The target is a DUF6036 domain-containing protein from Alphaproteobacteria. The site considered here spans helices, strands and loops, and mixes charged side chains with hydrophobic patches.

Target sequence: MTAGIDRDTIENLLINLGQHLSKPTQLCVIGSSAALIAGQAERQTLDIDVWNPKSDFDVGDLKRACENSGVLYDPKGEIDPTALYLQVIRPGIVSLPMDFPVETLGRYGNLTLVMPPPDLIVAAKLSRGEDRDLEDAVWWVRGRGLTEHRIEAAIDQLPNDFDRETAKENMVFIKLATK

The binder is a nanobody, which starts as: EVQLVESGGGVVQPGGSLRLSCAASGFTYDNYINYWYRQAAGIERELIASIGSEGLKLYVDSVKGRFTISRDNSENTMYLQMNSLRAEDTGLYYCARRRPYPYYRQAPPGGRKRYWGQGTLVTVSS

A model of the two together, with the target as the first chain:
Amino acid sequence: MTAGIDRDTIENLLINLGQHLSKPTQLCVIGSSAALIAGQAERQTLDIDVWNPKSDFDVGDLKRACENSGVLYDPKGEIDPTALYLQVIRPGIVSLPMDFPVETLGRYGNLTLVMPPPDLIVAAKLSRGEDRDLEDAVWWVRGRGLTEHRIEAAIDQLPNDFDRETAKENMVFIKLATK
Amino acid sequence: EVQLVESGGGVVQPGGSLRLSCAASGFTYDNYINYWYRQAAGIERELIASIGSEGLKLYVDSVKGRFTISRDNSENTMYLQMNSLRAEDTGLYYCARRRPYPYYRQAPPGGRKRYWGQGTLVTVSS
Repeated sequence: MTAGIDRDTIENLLINLGQHLSKPTQLCVIGSSAALIAGQAERQTLDIDVWNPKSDFDVGDLKRACENSGVLYDPKGEIDPTALYLQVIRPGIVSLPMDFPVETLGRYGNLTLVMPPPDLIVAAKLSRGEDRDLEDAVWWVRGRGLTEHRIEAAIDQLPNDFDRETAKENMVFIKLATK
Repeated sequence: EVQLVESGGGVVQPGGSLRLSCAASGFTYDNYINYWYRQAAGIERELIASIGSEGLKLYVDSVKGRFTISRDNSENTMYLQMNSLRAEDTGLYYCARRRPYPYYRQAPPGGRKRYWGQGTLVTVSS
């Protein structure tokens, strides 16, 4: 398994996770997995990035469900590059605000999967600004009809000053895709 | 230690061309996001072009179709080819670079920091 997983594979994984969860669980996905689940068919990923502040789970229950589903739970240190894993992302690592309304992506037994508003997803991707981030940002902007005004408002919500400034600069490169 | 040095600026007539170079030295990492900025008198420095770590080239509208960013990794040098120059292109041109980092990890030391050159002056005389 040298490539990432596609949407069908991640969907089966989510079904398996939901079957093994014994308690109601909410996971807020970010990064590439949010785009893949939301419909970016050409996207692949090896990880599921979960935003801790907007997630609600029992650690023991989620860890057990991951183990029973063939997913490494929140691994530390060096990871086999072919392994599928779930990473718990905390404030200070990714530049996202602590609170925001969520969009439901799906329900799988006890699992409710949510994501940030697309305008915040775009703002965070602009703040890092790598090639794939800029491509993903355009995909979200076009697919969801995001306006420059909404994206600028989302950029202002990013907690880190440097990240806000970088995102504002990178707006110039995606401006034509906005309404 | 680490250094970016621009060259190739000069005086040119409207409609002319110039090629700017940005030579990098002392950097131990080779997969940076590279940028060109310009600063006209009395105005804040503005981003005008970028070339990403995987080679994606991006331009602001005012230069798109006239300017081309490129990179020669074997010479650790970035270029800006400027064609169809206009008086409003006059200014101090800076190169810059920033280190990429994984989305789910804190930026490494220097990952959010931009490294700047000293600038090269371009004058488009009417």

Both chains are numbered sequentially, without an antibody numbering scheme. Every structure and effect on binding is computed rather than measured. Replacements are made in the binder, and each step is compared with the current lead, the best design so far.

The first step is Arg98Gly/Tyr104Phe, in CDR3. Arg98 hydrogen-bonds to the backbone of target Arg128, and Tyr104 rests on target Ile89. With these replacements, the binder is predicted to bind far less avidly. The prediction yields no reliable complex, so the lost bond and a more flexible loop are only possible causes, and neither replacement can be blamed alone.

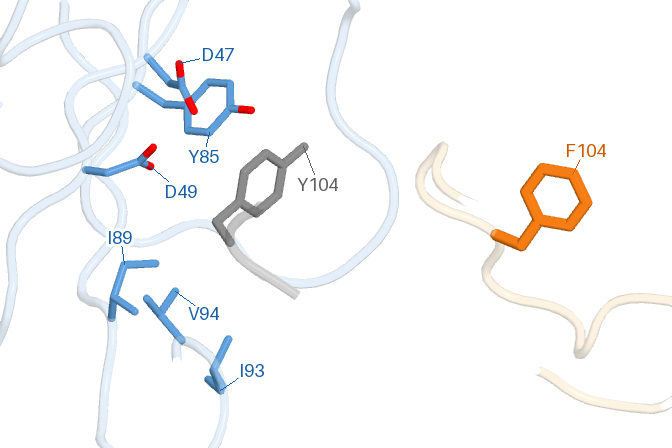
Tyr104Phe on the earlier pose, with the old side chain gray, the new one orange, and target residues including Ile89 blue. Dashes in these pictures mark polar contacts in a single prediction; the discussion ignores those that don't recur across predictions.

Tyr103Ser removes a CDR3 ring that lies against target Ile30, Gly31, Val94 and Arg128. The variant shows a predicted gain in affinity and becomes the current lead. Serine only grazes the target, but binder Tyr104 now reaches Val94 and Arg128, and binder Ser53 bonds to target Glu130. Removing one ring probably makes room for its neighbour.

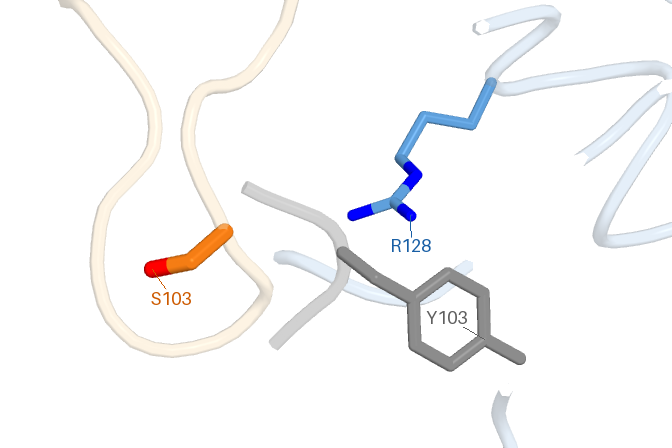
Tyr103Ser near target Arg128, with the old binder laid onto the new pose.

Tyr104Arg/Arg105Leu alters that neighbouring ring and Arg105, which bonds to the backbone of target Pro75 and Gly77 and lies along Tyr85 and Gln87. This form is predicted to perform worse than the current lead. Arg104 shifts to target Leu46, Ala83 and Tyr85, while Leu105 finds no stable partner, so either change could be responsible.

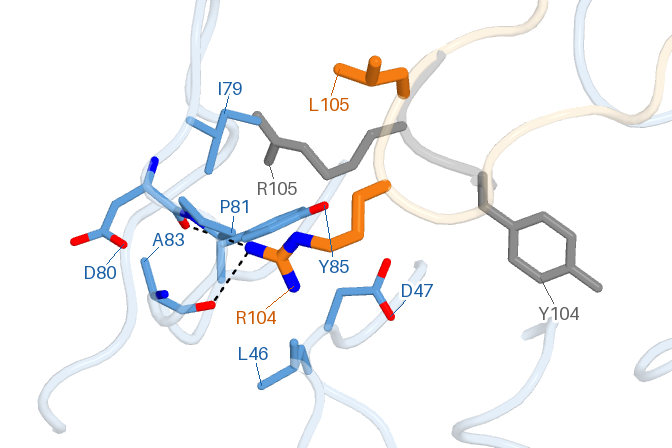
Tyr104Arg/Arg105Leu near target Leu46, Ala83 and Tyr85, with the old binder laid onto the new pose.

In CDR2, Ser53Tyr replaces the serine bonded to target Glu130. The binder is expected to bind less avidly. No dependable pose emerges, but the ring may be too large for a spot that suits a short hydroxyl side chain.

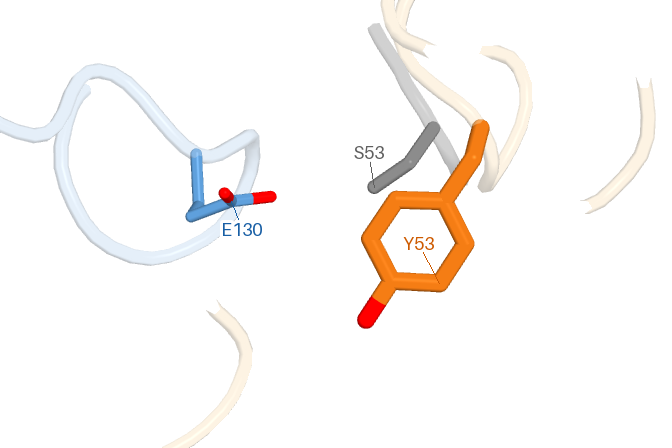
Ser53Tyr beside target Glu130.

Tyr104Glu puts an acid in place of the ring contacting target Ile30, Gly31, Asp49, Val94 and Arg128. Computed affinity rises, and the replacement is carried forward. Although Glu104 sits near the like charges of target Asp49 and Asp133, binder Arg105 gains salt bridges to Asp47 and Asp49, which may outweigh the repulsion and lost packing.

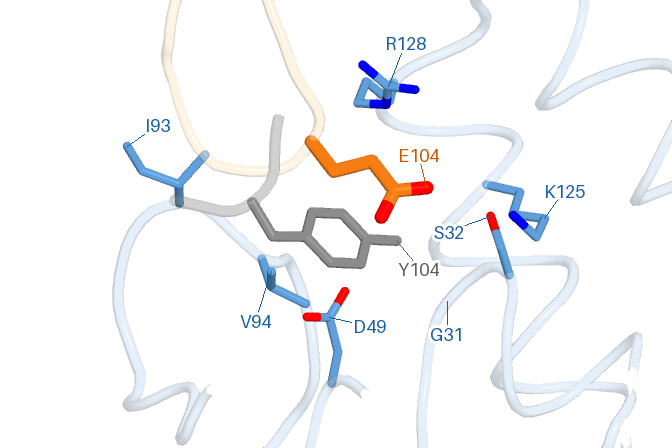
Tyr104Glu among target Ser32, Asp49, Val94 and Arg128.

Arg105Leu, now made alone, removes the arginine that forms those bridges and also contacts target Gln87 and Ile89. This form is predicted to perform far worse, and cannot be placed with confidence. Leucine offers neither charge nor side-chain hydrogen bonds, which this acidic patch appears to require.

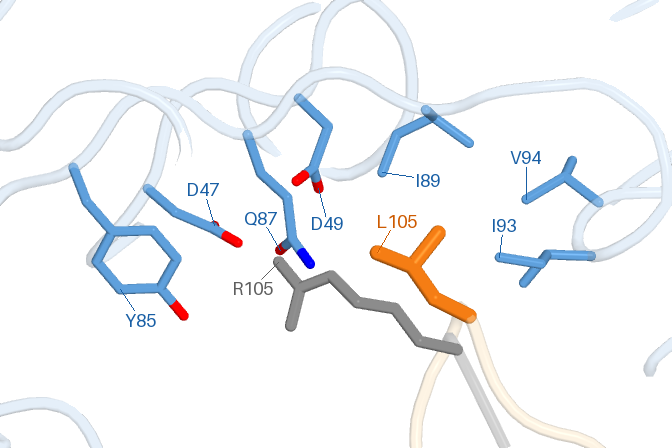
Arg105Leu facing target Asp47, Asp49, Gln87 and Ile89.

Pro100Ser/Arg114Lys changes two CDR3 residues: a proline that brushes target Glu130 and an arginine paired with target Glu169. The binder is predicted to bind more avidly, and both replacements are kept. Ser100 hydrogen-bonds to Glu130, Lys114 preserves the salt bridge, and binder Glu54 and Leu58 gain contacts with target Arg132 and Leu134, respectively. The serine's bond is a plausible cause, though its effect is not isolated.

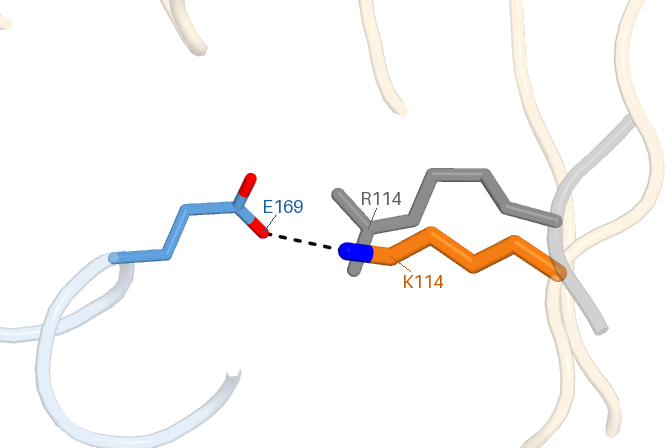
Arg114Lys opposite target Glu169.

Ser100His exchanges the hydroxyl bonded to target Glu130 for an imidazole ring. Compared with the current lead, the variant shows a large predicted loss of affinity. Its pose is uncertain, but the tolerance of proline and serine suggests that space here is limited.

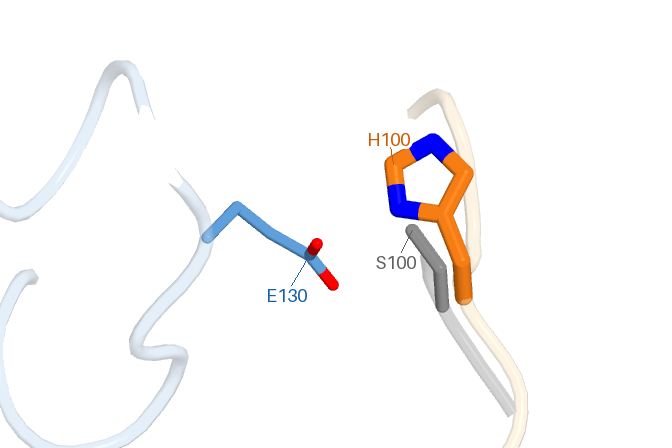
Ser100His beside target Glu130.

Arg98His replaces a side chain that now pairs with target Glu130 as well as bonding to the Arg128 backbone. This form is modelled on a par with the current lead, which stays in place. His98 leans on target Phe162, while binder Ser53 and Pro102 engage Glu130, perhaps compensating for the arginine's lost bonds.

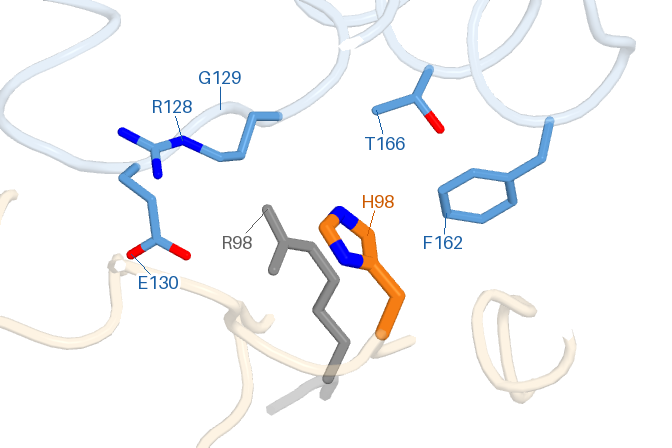
Arg98His among target Arg128, Glu130 and Phe162.

Glu54Arg/Arg98Lys shortens the same arginine and reverses a CDR2 charge. Glu54 bonds through its backbone to target Asp131 and forms a salt bridge with Arg132. The binder is expected to bind less avidly. Arg54 keeps the backbone bond but faces a like charge in Arg132, and Lys98 holds the Arg128 backbone without bridging to Glu130. Either disrupted charge pair could contribute.

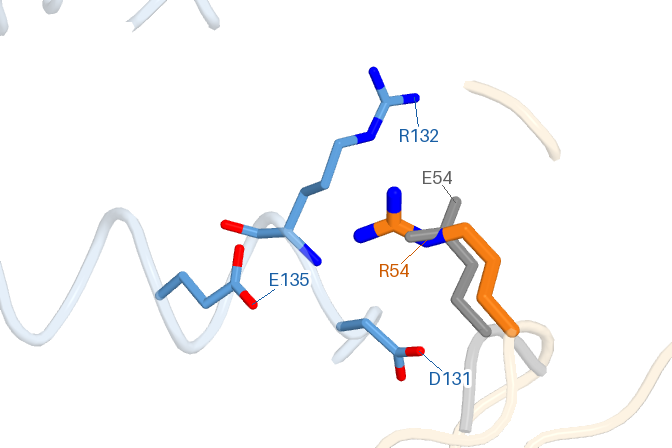
Glu54Arg near target Asp131, Arg132 and Glu135.

In Glu104Thr/Ala107Tyr, the outgoing glutamate now hydrogen-bonds to target Ser32, and the CDR3 alanine just reaches target Ile93. Predicted affinity is essentially unchanged, and the pair is not kept. Thr104 bonds to target Gln87 and meets Ile93, apparently trading one set of contacts for another, while Tyr107 remains peripheral despite its size.

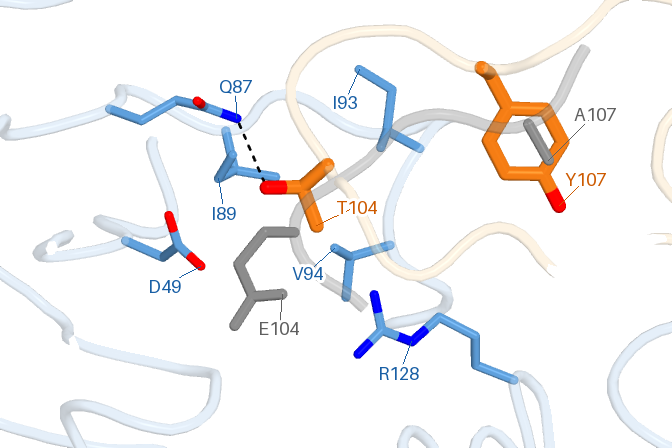
Glu104Thr/Ala107Tyr near target Gln87 and Ile93, with the old binder laid onto the new pose.

Gly52Arg/Glu104Leu enlarges a CDR2 glycine lightly touching target Asp131 and again removes the acid bonded to Ser32. This form is computed to perform worse than the current lead. Arg52 bridges to Asp131, and Leu104 nestles against target Ile89, Val94 and Arg128, yet binder Ile33, Ser50 and Glu54 lose contacts with Glu130, Phe173 and Asp131, respectively. The arginine's bulk may displace its surroundings, although the leucine could share responsibility.

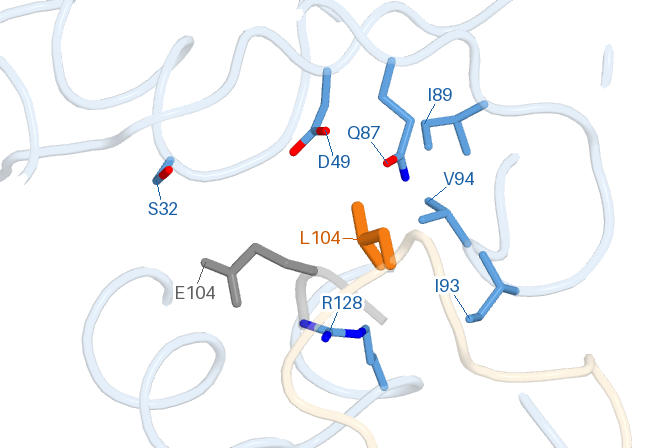
Glu104Leu among target Ile89, Val94 and Arg128.

Gly55His/Ala107Val changes a CDR2 glycine whose backbone bonds to target Asp131, together with the alanine near Ile93. The binder is predicted to bind less avidly. His55 retains the bond, Val107 makes no lasting contact, and binder Arg98 loses its bridge to Glu130 as Arg112 gains one to target Asp163. These exchanges do not clearly explain the decline.

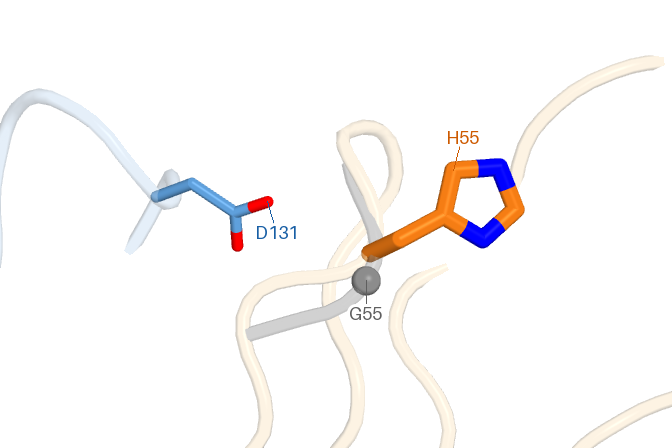
Gly55His beside target Asp131.

Arg98Glu reverses the charge that meets target Glu130 and the Arg128 backbone. The variant shows a loss of predicted affinity. Glu98 has no consistent partner, plausibly because Glu130 repels an acid while tolerating a largely neutral histidine.

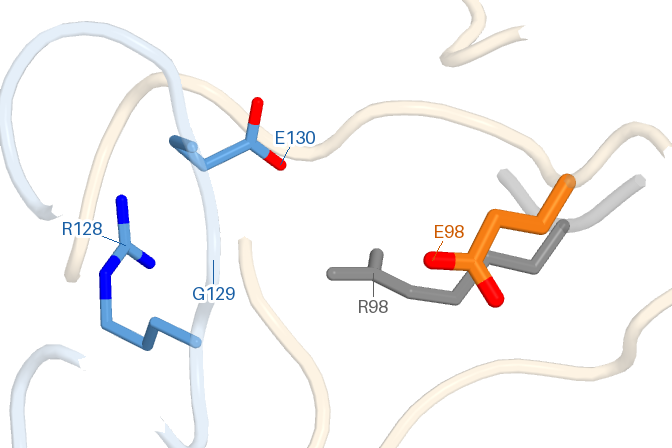
Arg98Glu near target Arg128, Gly129 and Glu130.

Glu54Asp/Ser100Thr shortens the acid contacting target Asp131 and Arg132 and adds a methyl group to the serine bonded to Glu130. This form is predicted to perform far worse, with no trustworthy pose. Reduced reach or crowding could be at fault; chemically conservative replacements need not preserve geometry.

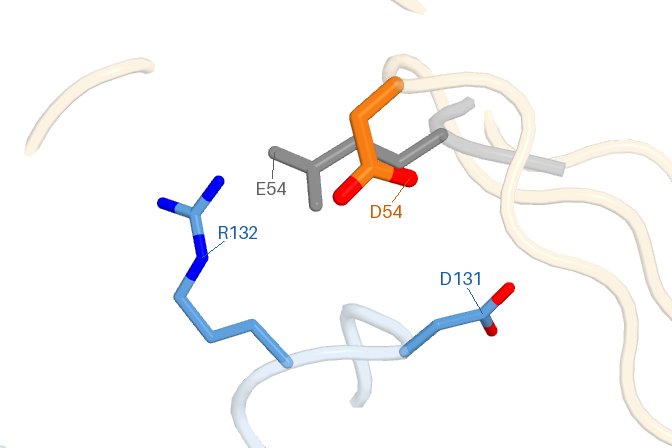
Glu54Asp beside target Asp131 and Arg132.

Ser103His/Glu104Tyr replaces a serine that skims target Arg128 and the glutamate bonded to Ser32. The binder is expected to bind more avidly and becomes the current lead. His103 makes only glancing contacts, but Tyr104 settles against target Asp49, Ile89, Ile93, Val94 and Arg128, and binder Arg105 regains its bonds to the Pro75 and Gly77 backbone. This packing may help, but since glutamate earlier outranks tyrosine, any benefit probably depends on His103 or the other intervening changes.

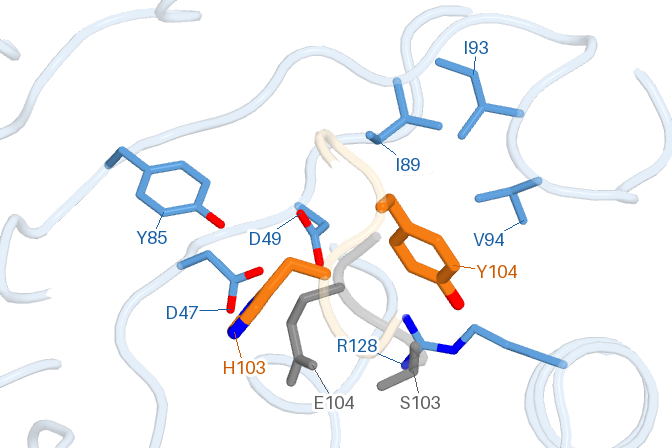
Ser103His/Glu104Tyr among target Asp49, Tyr85, Ile89, Val94 and Arg128.

The best design overall thus carries Pro100Ser/Tyr103His/Arg114Lys, with position 104 back at tyrosine. Its interface is confidently modelled, and it is predicted to bind far better than the start.

Final sequence: EVQLVESGGGVVQPGGSLRLSCAASGFTYDNYINYWYRQAAGIERELIASIGSEGLKLYVDSVKGRFTISRDNSENTMYLQMNSLRAEDTGLYYCARRRSYPHYRQAPPGGRKKYWGQGTLVTVSS

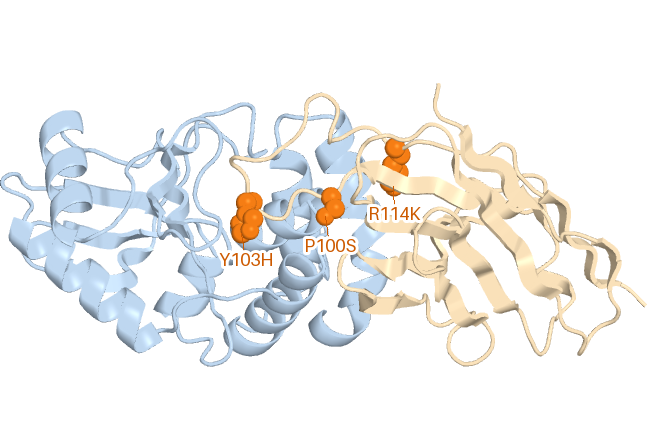
The final complex, with the target pale blue, the binder pale orange, and side chains that differ from the start as orange spheres.

Against this target, the predictions favor a binder with arginine at 105, able to bond to target Gln87 and to nearby acids or backbone. They favor small hydroxyl side chains at binder positions 53 and 100, facing target Glu130, and positive charges at 112 and 114, facing target Asp163 and Glu169. Binder position 98 accepts arginine or histidine. Position 103 does well with serine or histidine in light contact, and the choice of tyrosine or glutamate at 104 depends on context. Around these, the backbone of binder residues 54 to 56 holds target Asp131, while framework Tyr37, Leu47 and Val60 and CDR2 Leu58, never varied here, cover the target helix bearing Glu169, Val172 and Phe173.

The binder changes to avoid, by these predictions, are leucine at 105, aromatic rings at 53 or 100, an acid at 98, and tyrosines at both 103 and 104. Gly52, Glu54 and Gly55 also seem best retained, although that evidence comes only from paired replacements.